The surface covered by this binder was mostly helical. Two stretches of helix offered several lysines, a tyrosine, leucines and a low patch of glycine and alanine, with the ends of the chain at the margins. The target was the ribonuclease P protein component of Croceibacter atlanticus, and the binder was a 115-residue nanobody.

Target sequence: MDQSFPNTEHLKGKTLINELFLNGKSVTAYPLRMYYIPLKDNDVKGFKVGVSVPKRNFKLAVHRNRIKRLLRESFRKNKYLVYNGTTQHFALLIVYIGKETPEYEFVETKFKKLVGAFLKAVS

Starting nanobody: QVQLQESGGGLVQAGGSLRLSCAASGSPVSKNDMTWYRQAPGKQREWVATMWSDGDTFYASSVEGRFTLSRDNAKNTVYLQMNSLKPEDTAVYYCNLYKDGRQYWGQGTQVTVSS

The predicted pose of the binder on its target:
Amino acid sequence: MDQSFPNTEHLKGKTLINELFLNGKSVTAYPLRMYYIPLKDNDVKGFKVGVSVPKRNFKLAVHRNRIKRLLRESFRKNKYLVYNGTTQHFALLIVYIGKETPEYEFVETKFKKLVGAFLKAVS
Amino acid sequence: QVQLQESGGGLVQAGGSLRLSCAASGSPVSKNDMTWYRQAPGKQREWVATMWSDGDTFYASSVEGRFTLSRDNAKNTVYLQMNSLKPEDTAVYYCNLYKDGRQYWGQGTQVTVSS
């Protein structure tokens, strides 16, 4: 199975990110929240996935970047749970809304719960 | 090596019940994420329900309240209790074990719900 997270799957562009925050739906498995919006077909191949860590909760970039790496790793290792669970493609933004620096195993556990909530919401 | 065998499918009238089993070998169901998918003729495979390794369960909205996951760790088996079956539940049901970025699939069991 491919566990890569290639550039073509990355959520990019301020317009799509703004659309997610303004009009997207969300699911939560604290300390993770995921915003999602369906992608139109044909010109977009597959999911577009991004991660975010708010500056207000973590003032140092080194801490935010560490948490972002944990989120990306969780997605990369478990993306088949997302992709196999729906026939639609989505833009996803995974946000760390906690205030404490987490360990990987905790993040991965909560990411799986977040996926469960997402799959239920879009089924 | 990990192997999965589904059983318990069959023909049942609408409103009836079936219990599907997924017997696993080569890895414990208690340490892996176990998922049921289904595929009706001419349709794409769809997610039905998942039991995470910690025992927490999630269900598709179309089956929530009617289907229940459980497991027997001593028999290394996951069950899908399907109640109040509808014709739209007709499909081949597949068990999936997800471990360390690899998916393992059973051969599927046919469920047919007549009106």
């Amino acid at each position: 199975m491919d566990q890569s997270f290639p550039n073509t799957e990355h959520l990019k562009g301020k317009t799509l990110i703004n659309e997610l925050f303004l009009n997207g739906k969300s699911v939560t498995a604290y300390p993770l929240r995921m915003y999602y919006i369906p992608l139109k077909d044909n010109d977009v191949k597959g999911f577009k996935v991004g991660v975010s860590v708010p500056k207000r909760n973590f003032k140092l970039a080194v801490h935010r970047n560490r948490i972002k790496r944990l989120l990306r790793e969780s997605f990369r290792k478990n993306k088949y749970l997302v992709y196999n669970g729906t026939t639609q493609h989505f833009a996803l933004l995974i946000v760390y809304i906690g205030k404490e620096t987490p360990e990987y195993e905790f993040v991965e556990t909560k990411f799986k719960k977040l996926v469960g909530a997402f799959l239920k919401a879009v089924s | 090596q990990v192997q999965l065998q589904e059983s318990g499918g069959g023909l049942v009238q609408a409103g009836g019940s079936l219990r599907l089993s997924c017997a696993a070998s080569g890895s414990p169901v208690s340490k892996n994420d176990m998922t049921w998918y289904r595929q009706a003729p001419g349709k794409q495979r769809e997610w039905v329900a998942t039991m995470w390794s910690d025992g927490d369960t999630f269900y598709a909205s179309s089956v929530e309240g009617r289907f229940t996951l459980s497991r027997d760790n001593a028999k290394n088996t996951v069950y899908l209790q399907m109640n109040s079956l509808k014709p739209e539940d007709t499909a081949v049901y597949y068990c999936n074990l997800y471990k360390d970025g690899r998916q393992y699939w059973g051969q599927g069991t046919q469920v047919t719900v007549s009106s």

None of these nanobodies was made or assayed; all structures and binding outcomes were computed. Numbering runs sequentially along each chain and follows no antibody scheme.

At the start, the binder's Asp33 in CDR1 paired with target Lys112, while Trp52, Asp54, Asp56 and Phe58 in CDR2 gathered around target Lys113. In CDR3, Tyr98 and Gln103 lay against target Tyr80. The framework also took part, through Tyr37, Gln44, Trp47, Ser61 and Glu64. Each round altered the working design, meaning the best one so far.

In round 1, the Y98R variant was set against the starting design, and its predicted binding was far inferior. The binder's Tyr98 had rested against target Tyr80 and hydrogen-bonded to the backbone of target Lys77. With arginine, no reliable arrangement of the complex emerged. A flexible cation was probably a poor substitute for a ring on this lysine-rich surface, and tyrosine stayed.

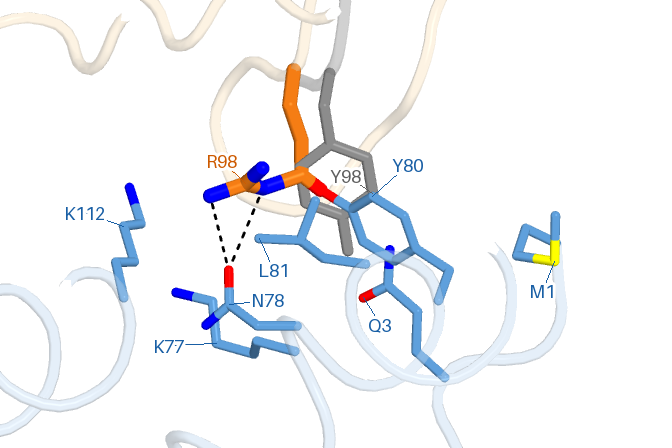
Y98R near target Lys77, Tyr80 and Leu81, with the old side chain in gray, the new one in orange and target residues in blue. Dashes in these pictures mark polar contacts in a single prediction; the text counts only contacts that most of the models share.

Carrying W52L/D54T in round 2, the binder was greatly improved in predicted binding. Trp52 had touched target Leu81, Lys112 and Lys113, whereas leucine touched only Lys112. Asp54 had formed a salt bridge with target Lys113, and threonine made no lasting contact. These losses did not explain the gain, and neither change could be credited alone. Both entered the working design.

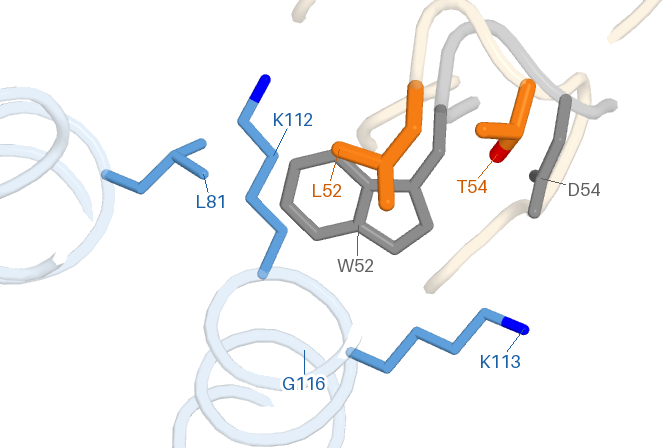
W52L/D54T beside target Leu81, Lys112, Lys113 and Gly116.

Round 3 concerned D56W, and modelled binding held about level. The binder's Asp56 gave up its salt bridge to target Lys113, and the indole lay against that lysine instead. Lysine has a hydrocarbon stem as well as a charged tip, so one kind of contact may have compensated for the other. The working design kept aspartate.

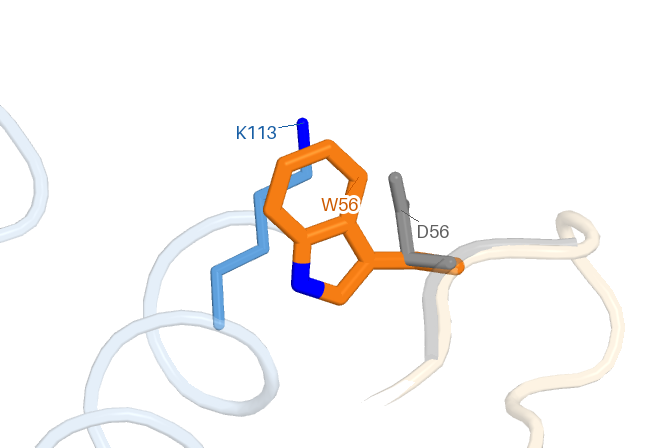
D56W beside target Lys113.

With F58V in round 4, the computed association deteriorated sharply. The binder's Phe58 had spanned target Lys113 and Gly116, but valine reached only the glycine. Glycine leaves a shallow space on a helix that a flat ring can cover, and a short, branched side chain probably could not fill it. The change was dropped.

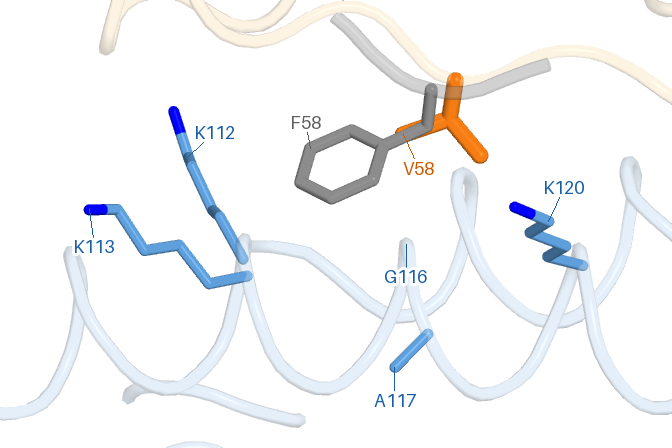
F58V facing target Lys113, Gly116 and Ala117.

When Y98R was made again in round 5, now on the W52L/D54T background, predicted affinity fell steeply. Tyrosine had been hydrogen-bonding to target Gln3 as well as meeting Lys77 and Tyr80, and the arginine variant again could not be placed with confidence. The altered CDR2 apparently did not make this substitution tolerable, so Tyr98 remained.

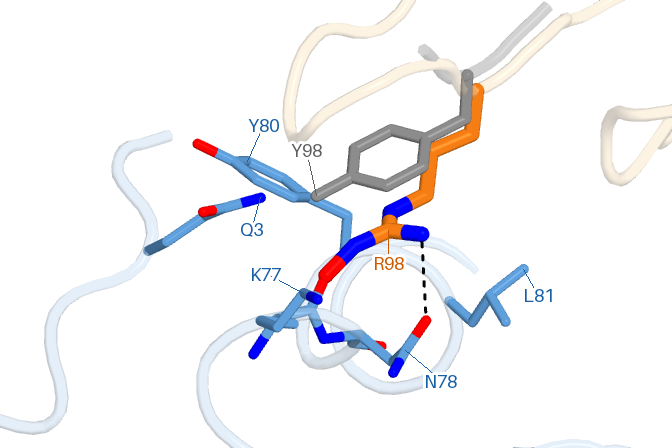
Y98R among target Gln3, Lys77, Asn78, Tyr80 and Leu81.

In round 6, the G101I variant was compared with the working design, and its predicted binding proved superior. Gly101 in CDR3 had only grazed target Met1 and Gln3. Isoleucine settled against Gln3, although the binder's Tyr98 lost its hydrogen bond to that residue. The added nonpolar surface plausibly outweighed the loss, and G101I was carried forward.

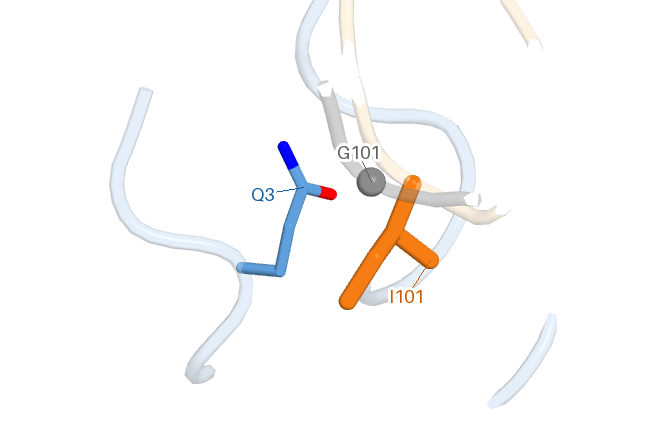
G101I beside target Gln3.

Carrying Y98W in round 7, the binder was severely impaired in modelled binding. No dependable complex was obtained to replace the one in which tyrosine met target Lys77 and Tyr80. Tryptophan is larger and lacks the hydroxyl, which suggested that the site needed tyrosine's particular shape or hydrogen bonding beyond mere aromaticity. Tyrosine was retained.

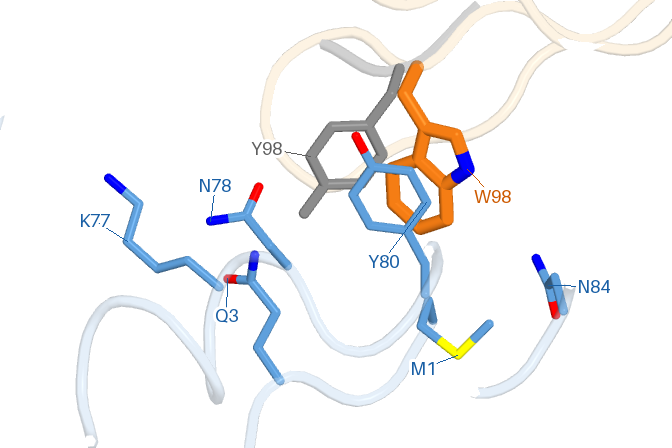
Y98W near target Lys77, Asn78, Tyr80 and Asn84.

Round 8 brought D56E, and predicted binding worsened. Both acids lay against target Lys113 and formed a salt bridge with it, so the contacts did not account for the difference. Glutamate's extra rotatable bond may have made the same pairing more costly. Asp56 stayed.

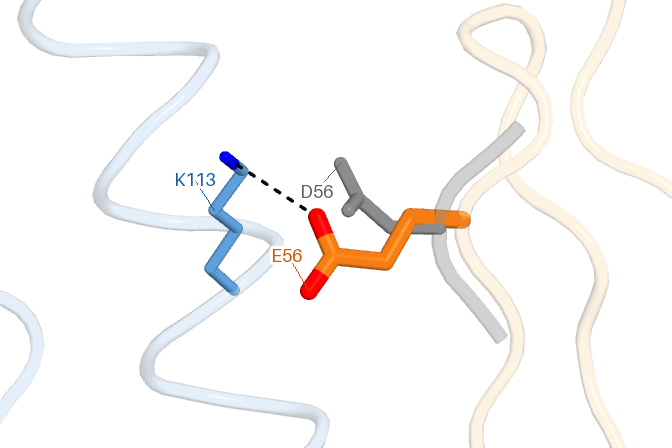
D56E next to target Lys113.

With Y59W in round 9, the modelled association seemed to weaken. Either ring at this CDR2 position merely brushed target Lys120, but the binder's Leu52 lost a contact it had by then made with target Lys113. The larger ring may have disturbed the loop indirectly, and it was not adopted.

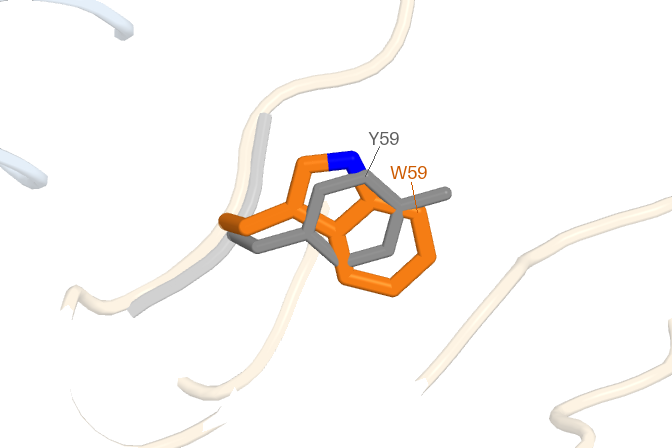
Y59W on the binder, with no target residue close enough to be drawn.

Where D33R/D56Y was made, in round 10, expected affinity dropped far below that of the working design. Asp33 had hydrogen-bonded to target Tyr80 and paired with Lys112, while Asp56 had paired with target Lys113. The variant had no trustworthy binding geometry. Removing both acids and putting a cation near the lysines was plausibly unfavorable, but the effects could not be separated. Both changes were discarded.

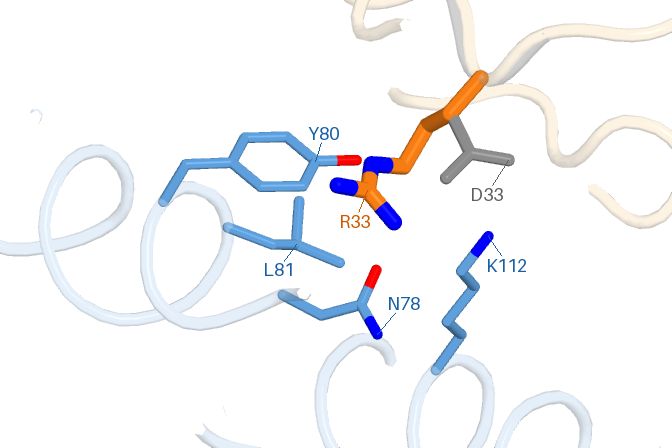
D33R, laid onto the earlier design's pose, near target Asn78, Tyr80, Leu81 and Lys112.

In round 11, the I101S variant was set against the working design, and its computed binding was inferior. Serine still touched target Gln3 and even added a hydrogen bond to it. Such a bond competes with water, and since glycine had also done less well than isoleucine, nonpolar bulk seemed more useful here. Ile101 was kept.

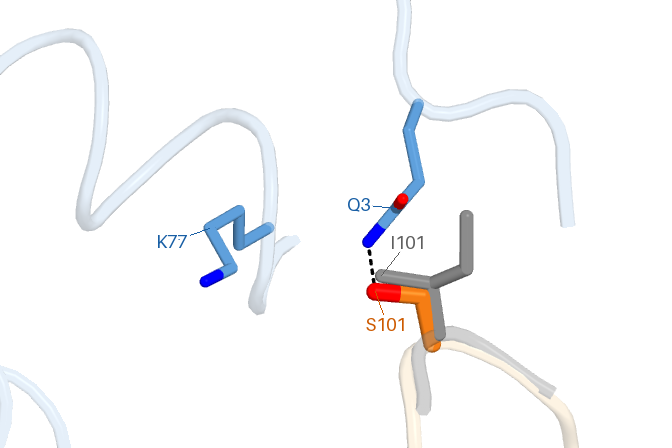
I101S near target Gln3 and Lys77.

Carrying F58L in round 12, the binder was greatly impaired in predicted binding. Like valine, leucine kept target Gly116 but lost Lys113. The nanobody also shifted: Leu52 left target Lys113, Ser61 lost a hydrogen bond to the backbone of target Ser123, and Glu64 no longer rested against target Lys120. Hydrophobicity alone apparently could not replace the ring, which stayed.

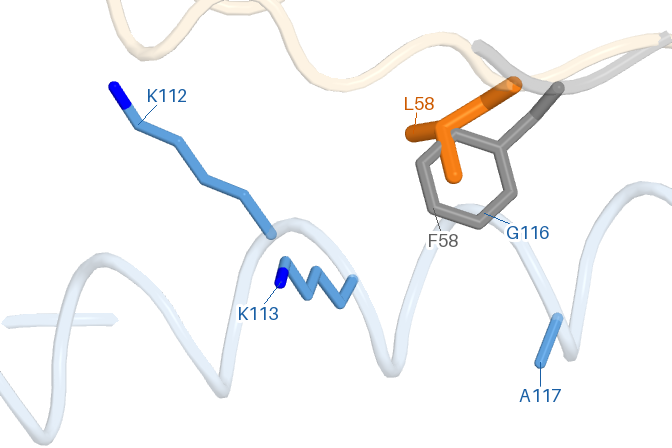
F58L facing target Lys112, Lys113, Gly116 and Ala117.

The change in round 13 was D33E, and modelled binding became much worse. Glutamate preserved the packing and salt bridge with target Lys112 but lost the hydrogen bond to Tyr80. Elsewhere, the binder's Gln103 gained contact with target Met1, and Ser61 lost a hydrogen bond to target Ser123. With charge conserved, the extra length was a likely cause. The change was rejected.

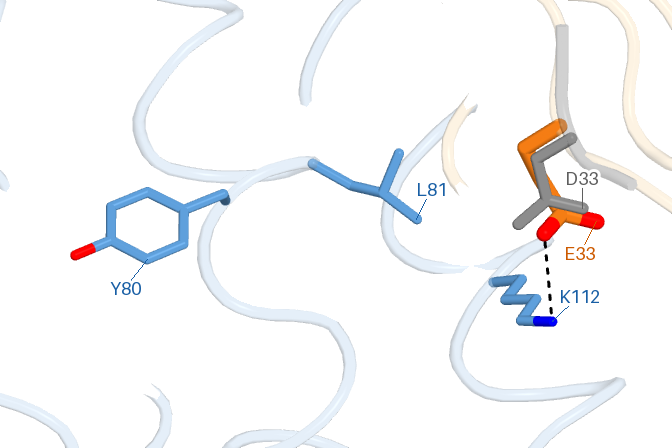
D33E beside target Tyr80, Leu81 and Lys112.

With D33P in round 14, the predicted association improved. Proline gave up the salt bridge and the hydrogen bond to target Tyr80, and nestled against target Leu81 and Lys112. The binder's Thr54, Phe58 and Tyr98 gained packing against target Lys113, Ala117 and Lys77, respectively. In exchange, Ser61 lost a hydrogen bond to target Ser123, and Glu64 and Gln103 lost packing against target Lys120 and Tyr80.

Glutamate had lost the same hydrogen bonds, so those losses alone could hardly explain its result. A compact side chain seemed to matter more here than charge. D33P joined the working design.

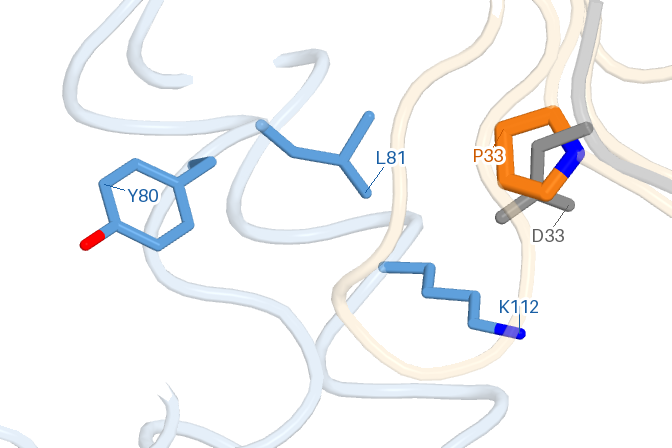
D33P beside target Tyr80, Leu81 and Lys112.

When F58V was made on this background in round 15, predicted affinity fell heavily. Phenylalanine had been covering target Lys113, Gly116 and Ala117, and the valine variant found no convincing placement. This again suggested a need for the broad ring, and Phe58 remained.

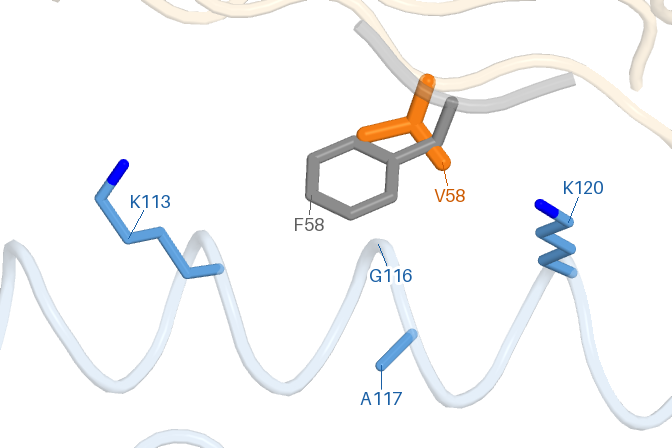
F58V near target Lys113, Gly116, Ala117 and Lys120.

In round 16, the Q103H variant was compared with the working design, and its modelled binding was far inferior. Gln103 in CDR3 had hydrogen-bonded to target Asn84, whereas with histidine the arrangement of the complex was uncertain. A rigid imidazole may have been unable to reproduce the reach and direction of the amide. Glutamine was retained.

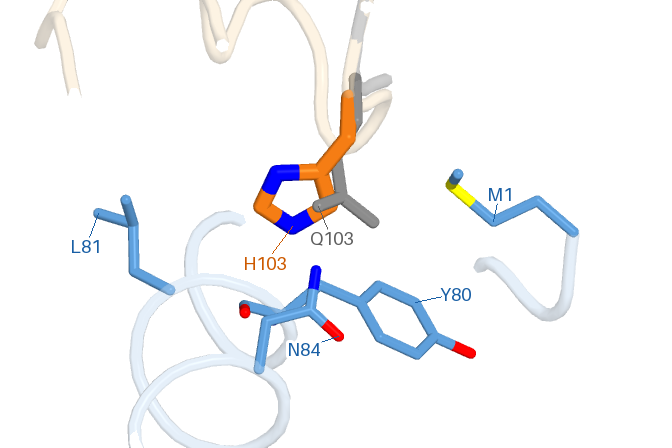
Q103H, laid onto the earlier design's pose, near target Met1, Tyr80, Leu81 and Asn84.

The best design overall was that of round 14, carrying D33P/W52L/D54T/G101I, and it was predicted to bind far better than the start.

Final nanobody: QVQLQESGGGLVQAGGSLRLSCAASGSPVSKNPMTWYRQAPGKQREWVATMLSTGDTFYASSVEGRFTLSRDNAKNTVYLQMNSLKPEDTAVYYCNLYKDIRQYWGQGTQVTVSS

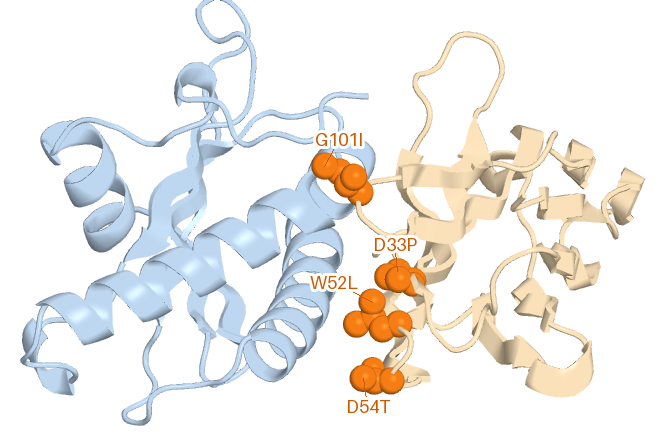
The final complex, with the target in pale blue, the binder in pale orange and the side chains of D33P/W52L/D54T/G101I as orange spheres.

For this target, the predictions favored a binder with two aromatic anchors: Tyr98 against target Lys77, Asn78, Tyr80 and Leu81, and Phe58 across target Lys113, Gly116 and Ala117. They also favored the amide of Gln103 facing target Asn84, compact Pro33 against target Leu81 and Lys112, and nonpolar Ile101 beside target Gln3 and Tyr80. Around target Lys113, Leu52 and Thr54 were favored as a pair, and position 56 accepted aspartate or tryptophan about equally. The framework contacts, including Trp47 on target Leu119 and Glu64 with target Lys120, were never varied, so their importance remained unknown.

The predictions argued most strongly against arginine or tryptophan at binder position 98, valine or leucine at 58, histidine at 103, glutamate at 33 and the D33R/D56Y pair. They also disfavored glutamate at 56, tryptophan at 59 and serine at 101. Despite its many lysines, this surface appeared to reward side chains of the fitting size and shape more than it rewarded salt bridges.